Scientist: The target is an Lrp/AsnC family transcriptional regulator from Actinomycetes: MAGLDETDLRILAELRADGRLSMRALAERVHVSRAGCYSRVERLHRDGVITGYTAVTDPRKVGKGLAAYVYLKVRQNSWRAVRAALNHIDEIEHGALVSGENDLIIFVRTADADSLRDLVFERLQTMDDVVSTQTVLVFDEL

The starting design is an 87-residue minibinder: MERPRQLVLDLLREGAEVIIVVPYDKEKRPPYGVEEHARKLRTERARRDLRELQAEIKDLNTPDEVWGVAVAAVEAYDQWKAEEAAQ

A model of the two together, with the target as the first chain:
């Protein structure tokens, strides 16, 4: 354990909920002095516990209103090559190596069904090392 | 794809959960298909509608056909969400 105490964890939770909190607001919420809060946040950055900040967006309003999970089965000993190729696909929000019948699962966001079809048919299924795919449409997110 | 769209919408209105899956396997002939996975079929009407949906999609195996069902399902779900929000 990298030496994170309870206050550090509370700071991380508050910043995950609102990364634009001022040092004053953050210190107030976690019950430390502003100087103490600043020192802790600086250390969390320095130690690589905080690796960045991001805007959270509504996918529909940024033109990515359709979501899907795509499971991939790849040829023996090719998952690293497929993984490297997948890194070039901007529509992939997250991916993982998985156990079971398939080797990889990716979560993708596209503008619409036609864009999703093109991603699956023209970019994923054309990879020589991809044996099969299974596309599961996401109708709603929790 | 009006019939599959309406059947998915009817199932959603009847409280069922419906998922459309589009499999592809380079080693199969035909390599494309479409499947439905449904739960919460609590009335005879819902079970009938599911059987009709299964009948509509069972022999579809070209890219246009299988993705047409996927499009229809998305449209049905969007319509159903809009109806729920209006209530």
């Amino acid at each position: 354990m990298a030496g994170l105490d309870e206050t550090d964890l509370r700071i991380l939770a508050e910043l995950r909920a609102d990364g634009r909190l001022s040092m004053r607001a953050l210190a107030e919420r976690v019950h430390v002095s502003r100087a103490g809060c600043y020192s802790r946040v600086e250390r969390l950055h320095r130690d690589g516990v905080i690796t960045g900040y991001t805007a959270v967006t509504d996918p529909r309003k940024v033109g990515k209103g359709l979501a899907a999970y795509v499971y991939l089965k790849v040829r023996q000993n090719s998952w690293r090559a497929v993984r490297a190729a997948l890194n070039h696909i901007d529509e992939i929000e997250h991916g993982a190596l998985v156990s079971g019948e398939n080797d990889l699962i990716i979560f993708v966001r596209t503008a619409d069904a036609d864009s999703l079809r093109d991603l699956v048919f023209e970019r994923l299924q054309t990879m020589d090392d991809v044996v099969s795919t299974q596309t599961v449409l996401v109708f709603d997110e929790l | 794809m009006e019939r599959p769209r309406q059947l998915v919408l009817d199932l959603l209105r009847e409280g069922a959960e419906v998922i459309i899956v589009v499999p592809y396997d380079k080693e199969k002939r035909p390599p494309y298909g479409v499947e439905e996975h449904a739960r919460k079929l609590r009335t005879e009407r819902a079970r009938r509608d599911l059987r009709e949906l299964q009948a509509e999609i069972k022999d579809l195996n070209t890219p246009d056909e299988v993705w047409g069902v996927a499009v229809a399902a998305v449209e049905a779900y969007d319509q159903w969400k809009a109806e729920e929000a209006a209530q």

Where do they meet?

Colleague: The binder's first strand pairs with the target strand running from Val131 to Leu137. Its third helix lies against target Leu116, Arg117 and Phe121, on a helix, and reaches target Leu66, Phe139 and Asp140. All structures and outcomes here are computed predictions, with no binding measurements behind them.

Scientist: Is the first trial, I20K, predicted to improve on the start?

Colleague: No, it is a large step backward. Binder Ile20, on the first strand, only brushes target Thr135 to Leu137 and Phe139, yet the lysine variant cannot be placed reliably. A charge probably suits this largely nonpolar patch poorly.

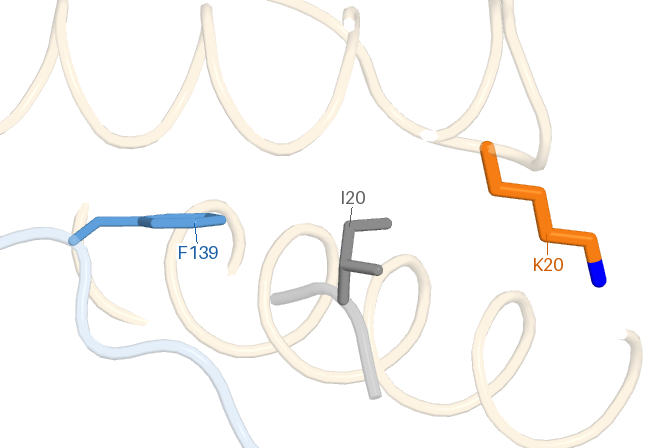
I20K overlaid on the earlier pose near target Phe139, with the old side chain gray, the new orange and target residues blue. Here and below, any dashes link polar atoms that lie close in one sampled model; the text goes by what most predictions agree on, which may be fewer bonds.

Scientist: Is W67L a stronger predicted binder than the running best?

Colleague: No, weaker. Trp67, on the binder's third helix, rests against target Leu116, Arg117 and Phe121. With leucine the docking becomes uncertain, perhaps because a smaller side chain cannot span that surface.

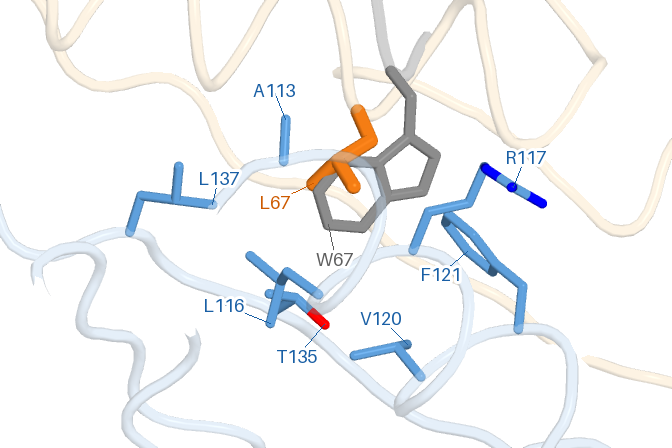
W67L with target residues including Leu116, Arg117 and Phe121.

Scientist: Is predicted binding lost with V74M?

Colleague: No, it's preserved. On the third helix, methionine keeps valine's contact with target Leu66 and adds Leu137, but binder Ala73 loses target Phe139. These shifts may cancel, and the start remains the running best.

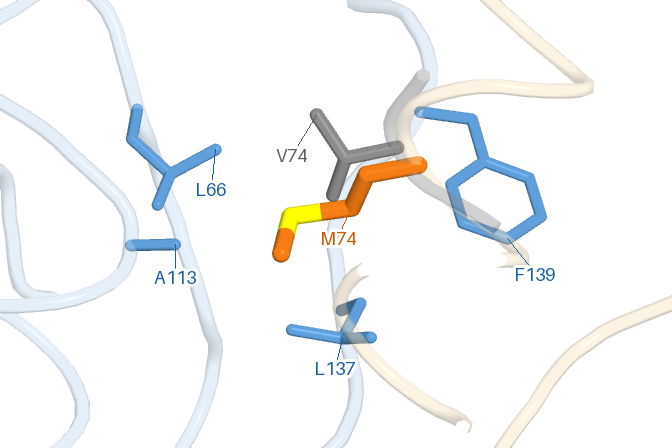
V74M with target Leu66, Ala113, Leu137 and Phe139.

Scientist: Would V18M+V74L be expected to bind better or worse?

Colleague: Much worse. Binder Val18, on the first strand, grazes target Phe139, while binder Val74 meets target Leu66. The variant has no dependable pose, and the blame cannot be divided between the changes.

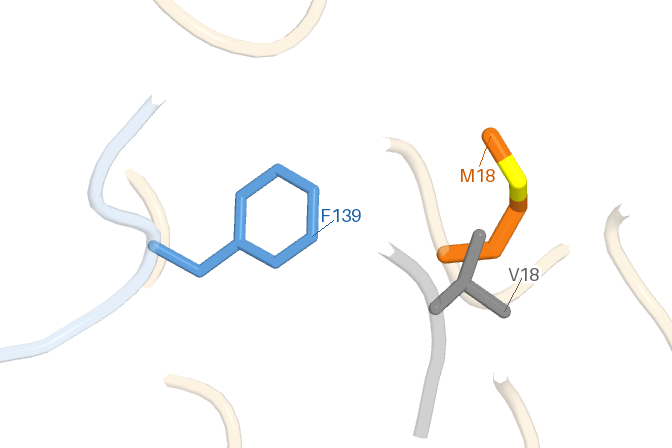
V18M with target Phe139.

Scientist: Do the predictions make I20P+L60K an improvement?

Colleague: No, a large step backward, with no clear docking. Binder Leu60 sits in a loop without lasting target contact. Proline at 20 removes a backbone NH and might disrupt strand pairing, though this trial does not isolate it.

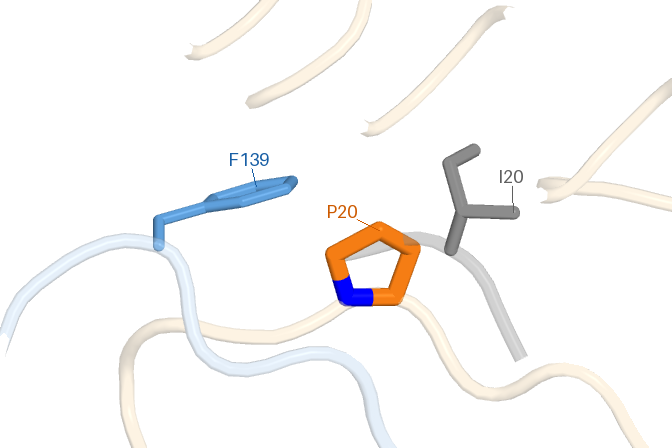
I20P with target Phe139.

Scientist: Is I20F+Y24L modelled as a stronger binder?

Colleague: No, far weaker. Tyr24, on the binder's first strand, lies against target Gln125 and pairs its backbone with Thr133. The variant finds no convincing placement; ring loss at 24 or crowding at 20 could be responsible.

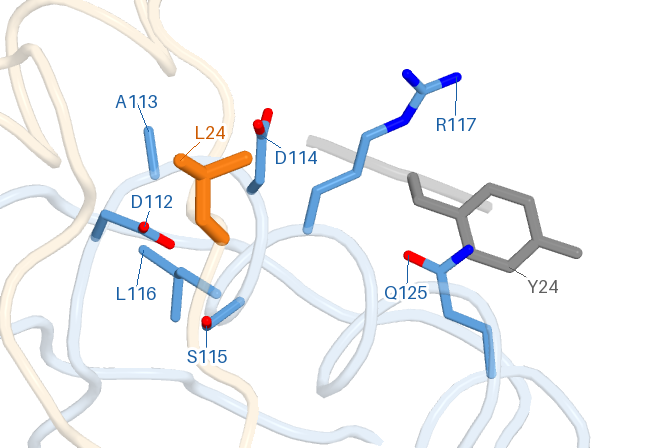
Y24L overlaid on the earlier pose, with target Asp112 to Arg117 and Gln125.

Scientist: Is binding lost with K26F?

Colleague: Yes, predicted binding declines sharply. From a binder loop, Lys26 donates hydrogen bonds to the target backbone at Gln125, Met127 and Val130. A phenyl ring cannot do that, which may explain why the pose becomes unreliable.

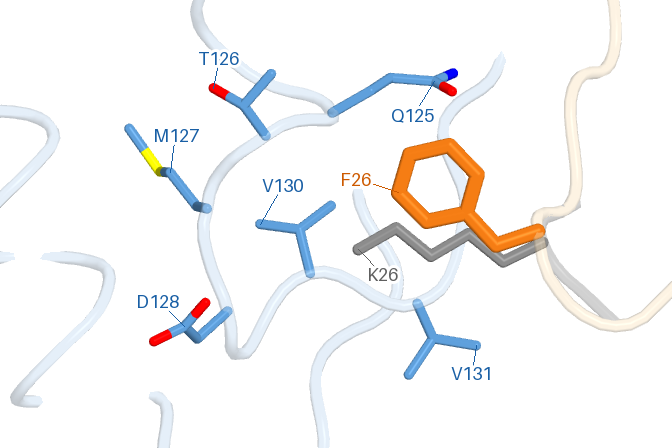
K26F with target residues including Gln125, Met127 and Val130.

Scientist: Would Y32I bind better or worse than the running best?

Colleague: Much worse, by prediction. Tyr32, on the binder's second strand, leans on target Phe121. Isoleucine leaves the docking unresolved, suggesting that a hydrophobic side chain is not enough without the ring's reach and shape.

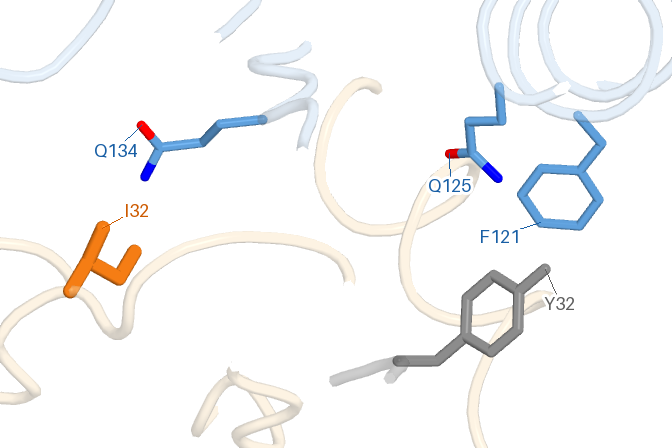
Y32I overlaid on the earlier pose, with target Phe121, Gln125 and Gln134.

Scientist: Is V18Y+V21L+K26L a predicted improvement?

Colleague: No, a large step backward, without a trustworthy pose. Binder Val18 skims target Phe139, and binder Val21 sits against target Gln134 and Val136. Both are enlarged, while leucine removes Lys26's hydrogen-bonding amine. That loss is a plausible cause, given K26F, but is not isolated here.

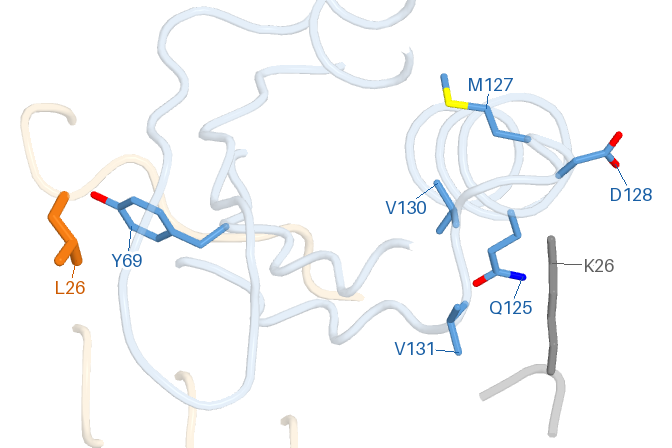
K26L overlaid on the earlier pose, with target residues including Gln125, Met127 and Val130.

Scientist: Is V18S+P63F expected to bind more strongly?

Colleague: No, far more weakly. Pro63, on the binder's third helix, touches target Phe121. Phenylalanine adds bulk there and serine makes position 18 polar, but with no settled pose, the contacts cannot say which matters.

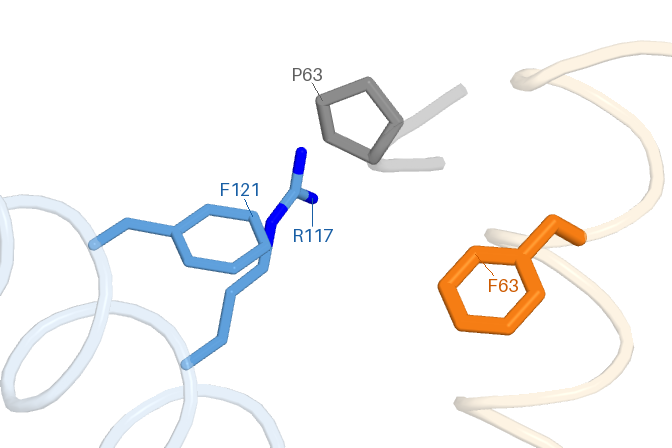
P63F overlaid on the earlier pose, with target Arg117 and Phe121.

Scientist: Is computed binding lost with V21L+Y24F?

Colleague: Yes, it declines, and the placement becomes doubtful. The binder loses a strand-favoring valine beside target Gln134 and Val136, and a hydroxyl from the ring beside target Gln125. Either could matter, conservative as both look.

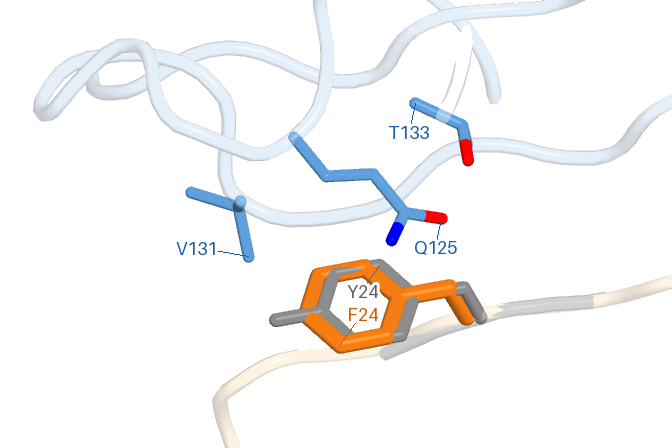
Y24F with target Gln125, Val131 and Thr133.

Scientist: Would Y24W+P63R be predicted to bind better or worse?

Colleague: Better, and it becomes the running best. Binder Trp24 keeps tyrosine's Gln125 contact and backbone pairing while spreading across target Val131, Ser132 and Thr133. Binder Arg63 meets target Phe121 as proline did, and binder Lys26 trades bonds to target Gln125 and Met127 for one to Asp128. The broader ring may help, but the credit belongs to the pair.

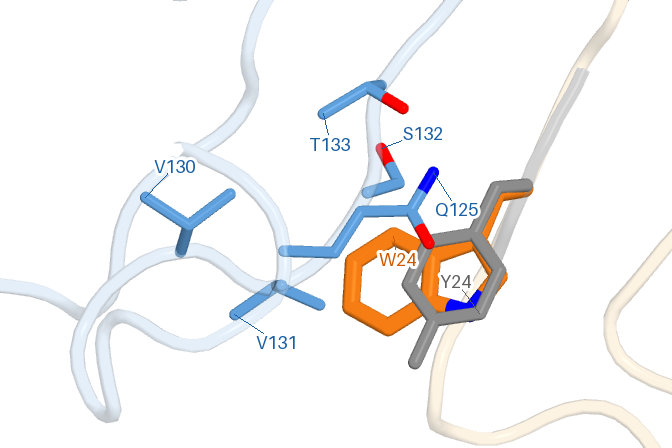
Y24W with target Gln125 and Val130 to Thr133.

Scientist: Is adding L12F predicted to be an improvement?

Colleague: Yes, an improvement, and it is carried forward. Leu12, on the binder's first helix, has no consistent target contact, whereas phenylalanine reaches target Phe139. Packing between the two rings probably extends the interface.

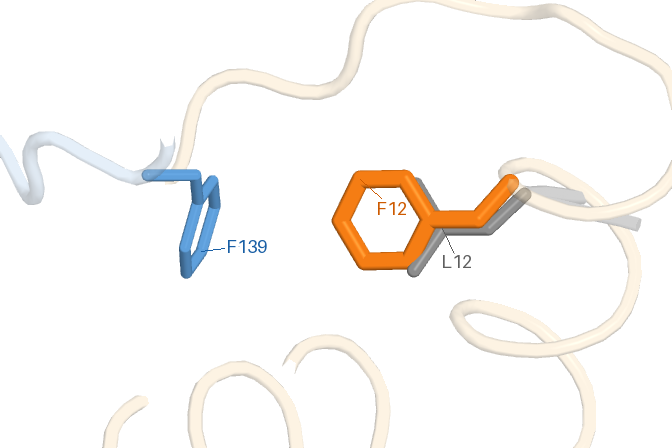
L12F with target Phe139.

Scientist: Is Y32E a stronger binder than that running best?

Colleague: No, it is predicted to be far weaker. Glutamate gives up binder Tyr32's contact with target Phe121 and makes no stable replacement. Together with Y32I, this suggests that Phe121 needs an aromatic partner here.

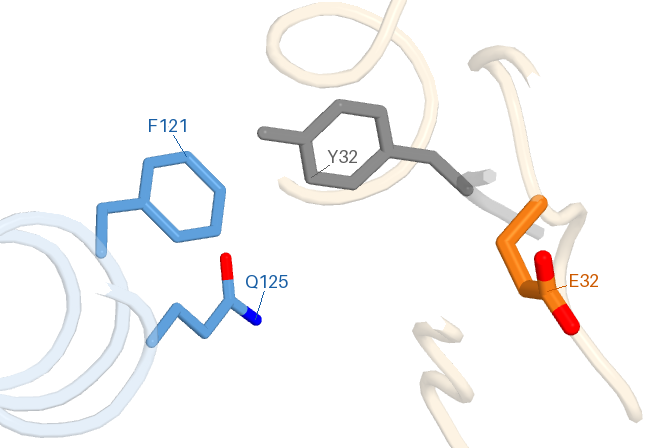
Y32E with target Phe121 and Gln125.

Scientist: Is predicted binding lost with V22L+P23N+E36A?

Colleague: No, it's gained, and all three changes are kept. On the binder's first strand, Leu22 retains the backbone bond to target Thr135 and adds packing against it. Asn23 hydrogen-bonds to target Gln134, which proline hardly reached. Position 36, on the second strand, has no regular target contact either way. Binder Trp67 also shifts, gaining target Val120 and losing Ala113, Phe121 and Thr135. A better-fitting strand is plausible, though no change is tested alone.

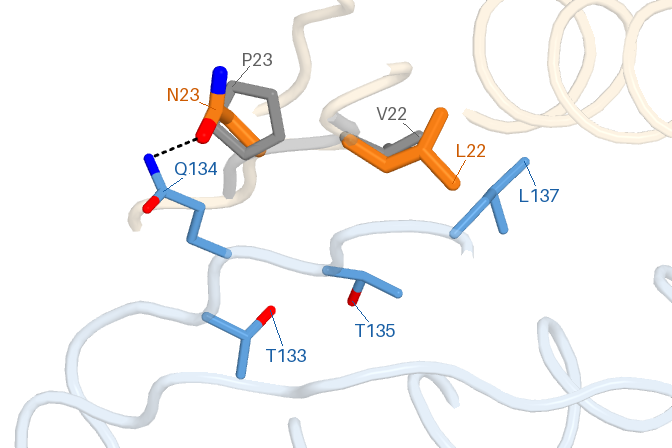
V22L+P23N with target Thr133, Gln134, Thr135 and Leu137.

Scientist: Would Y77K be expected to bind better or worse?

Colleague: Neither; about the same, so tyrosine stays. Tyr77, on the binder's third helix, touches target Phe139 and hydrogen-bonds to its backbone. Lysine keeps the packing and swaps that bond for a salt bridge to target Asp140, apparently an even trade.

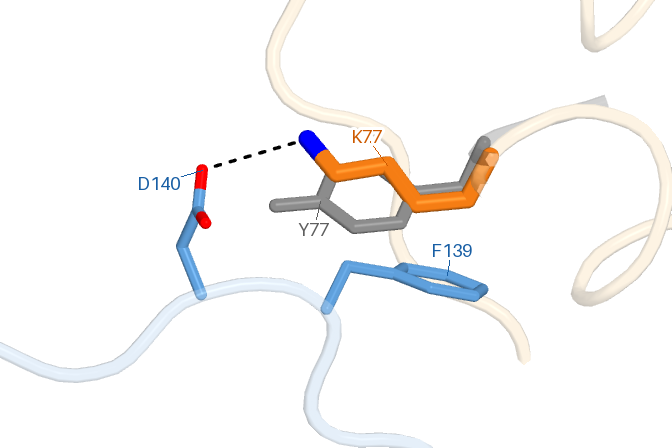
Y77K with target Phe139 and Asp140.

Scientist: Does I20Y+D25H+R63N improve on the running best?

Colleague: No, the prediction is a large step backward. In the running best, Ile20 pairs its backbone with target Leu137 and nestles against Leu137 and Phe139; tyrosine only skims that strand. Binder Asn63 nearly loses target Phe121, while binder His25 adds target Val131 to aspartate's Ser132 contact. The losses presumably outweigh that addition.

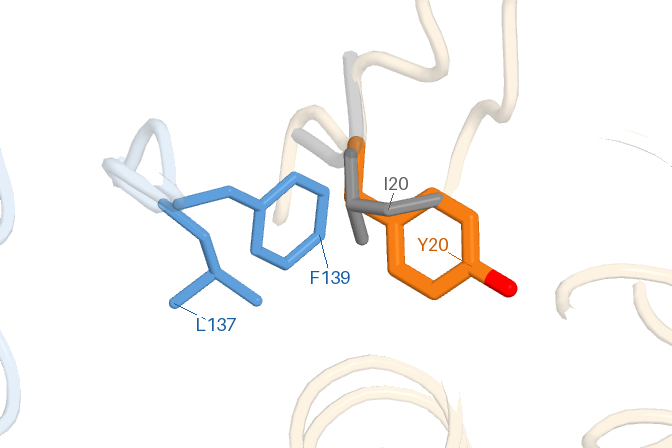
I20Y with target Leu137 and Phe139.

Scientist: Is V21W+R63E a stronger predicted binder?

Colleague: No, equivalent, and it is not kept. Binder Trp21 covers target Gln134 and Val136, as valine does. Binder Glu63 still touches target Phe121, and both it and binder Asp64 form salt bridges with target Arg117, while binder Ala73 loses target Phe139. The new charge pairs bring no net gain, perhaps because water competes for them.

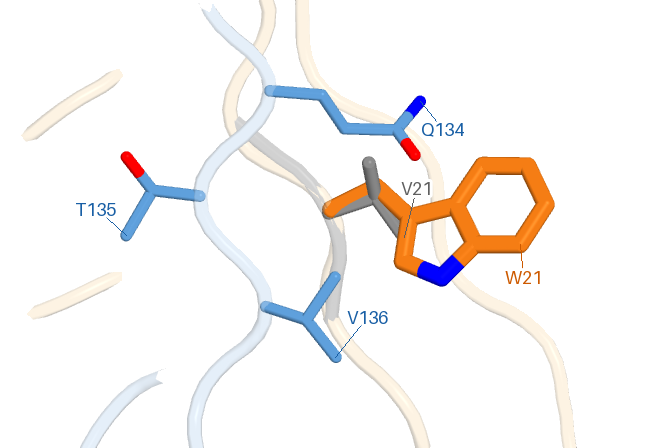
V21W with target Gln134, Thr135 and Val136.

Scientist: Which design is best overall?

Colleague: The one carrying L12F+V22L+P23N+Y24W+E36A+P63R, which has a confidently modelled interface and is predicted to bind far better than the start: MERPRQLVLDLFREGAEVIIVLNWDKEKRPPYGVEAHARKLRTERARRDLRELQAEIKDLNTRDEVWGVAVAAVEAYDQWKAEEAAQ

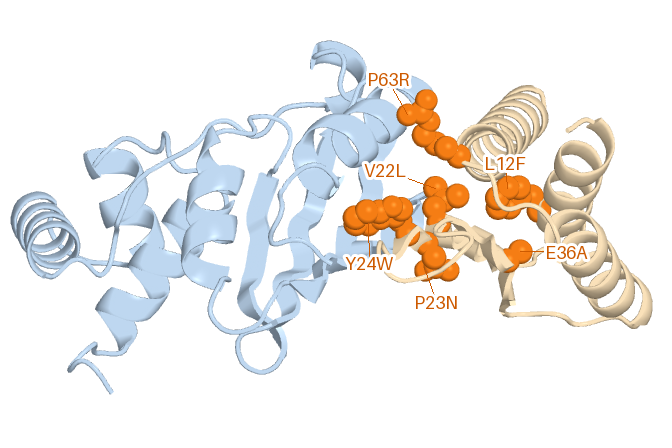
The whole final complex, with the target pale blue, the binder pale orange and side chains that differ from the start as orange spheres.

Scientist: So what does this target want from a binder?

Colleague: The predictions favor a strand paired with target Thr133, Thr135 and Leu137, carrying isoleucine at 20, leucine at 22, a hydrogen-bonding asparagine at 23 and a broad tryptophan at 24, though the last three are supported only in combinations. Just beyond it, they favor lysine at 26 to bond with the target's backbone carbonyls.

They also favor aromatic side chains around that strand: binder Phe12 against target Phe139, binder Trp67 against the target helix, and binder Tyr32 near target Phe121. There is some latitude at binder positions 21, 63, 74 and 77, where certain replacements preserve the packing without improving predicted binding.

They disfavor replacing the rings at 32 or 67 with non-aromatic side chains, or making 26 hydrophobic. Every variant with a charge, proline or ring at 20 also fares much worse, so a position whose contacts look light in one model should not be assumed free to change.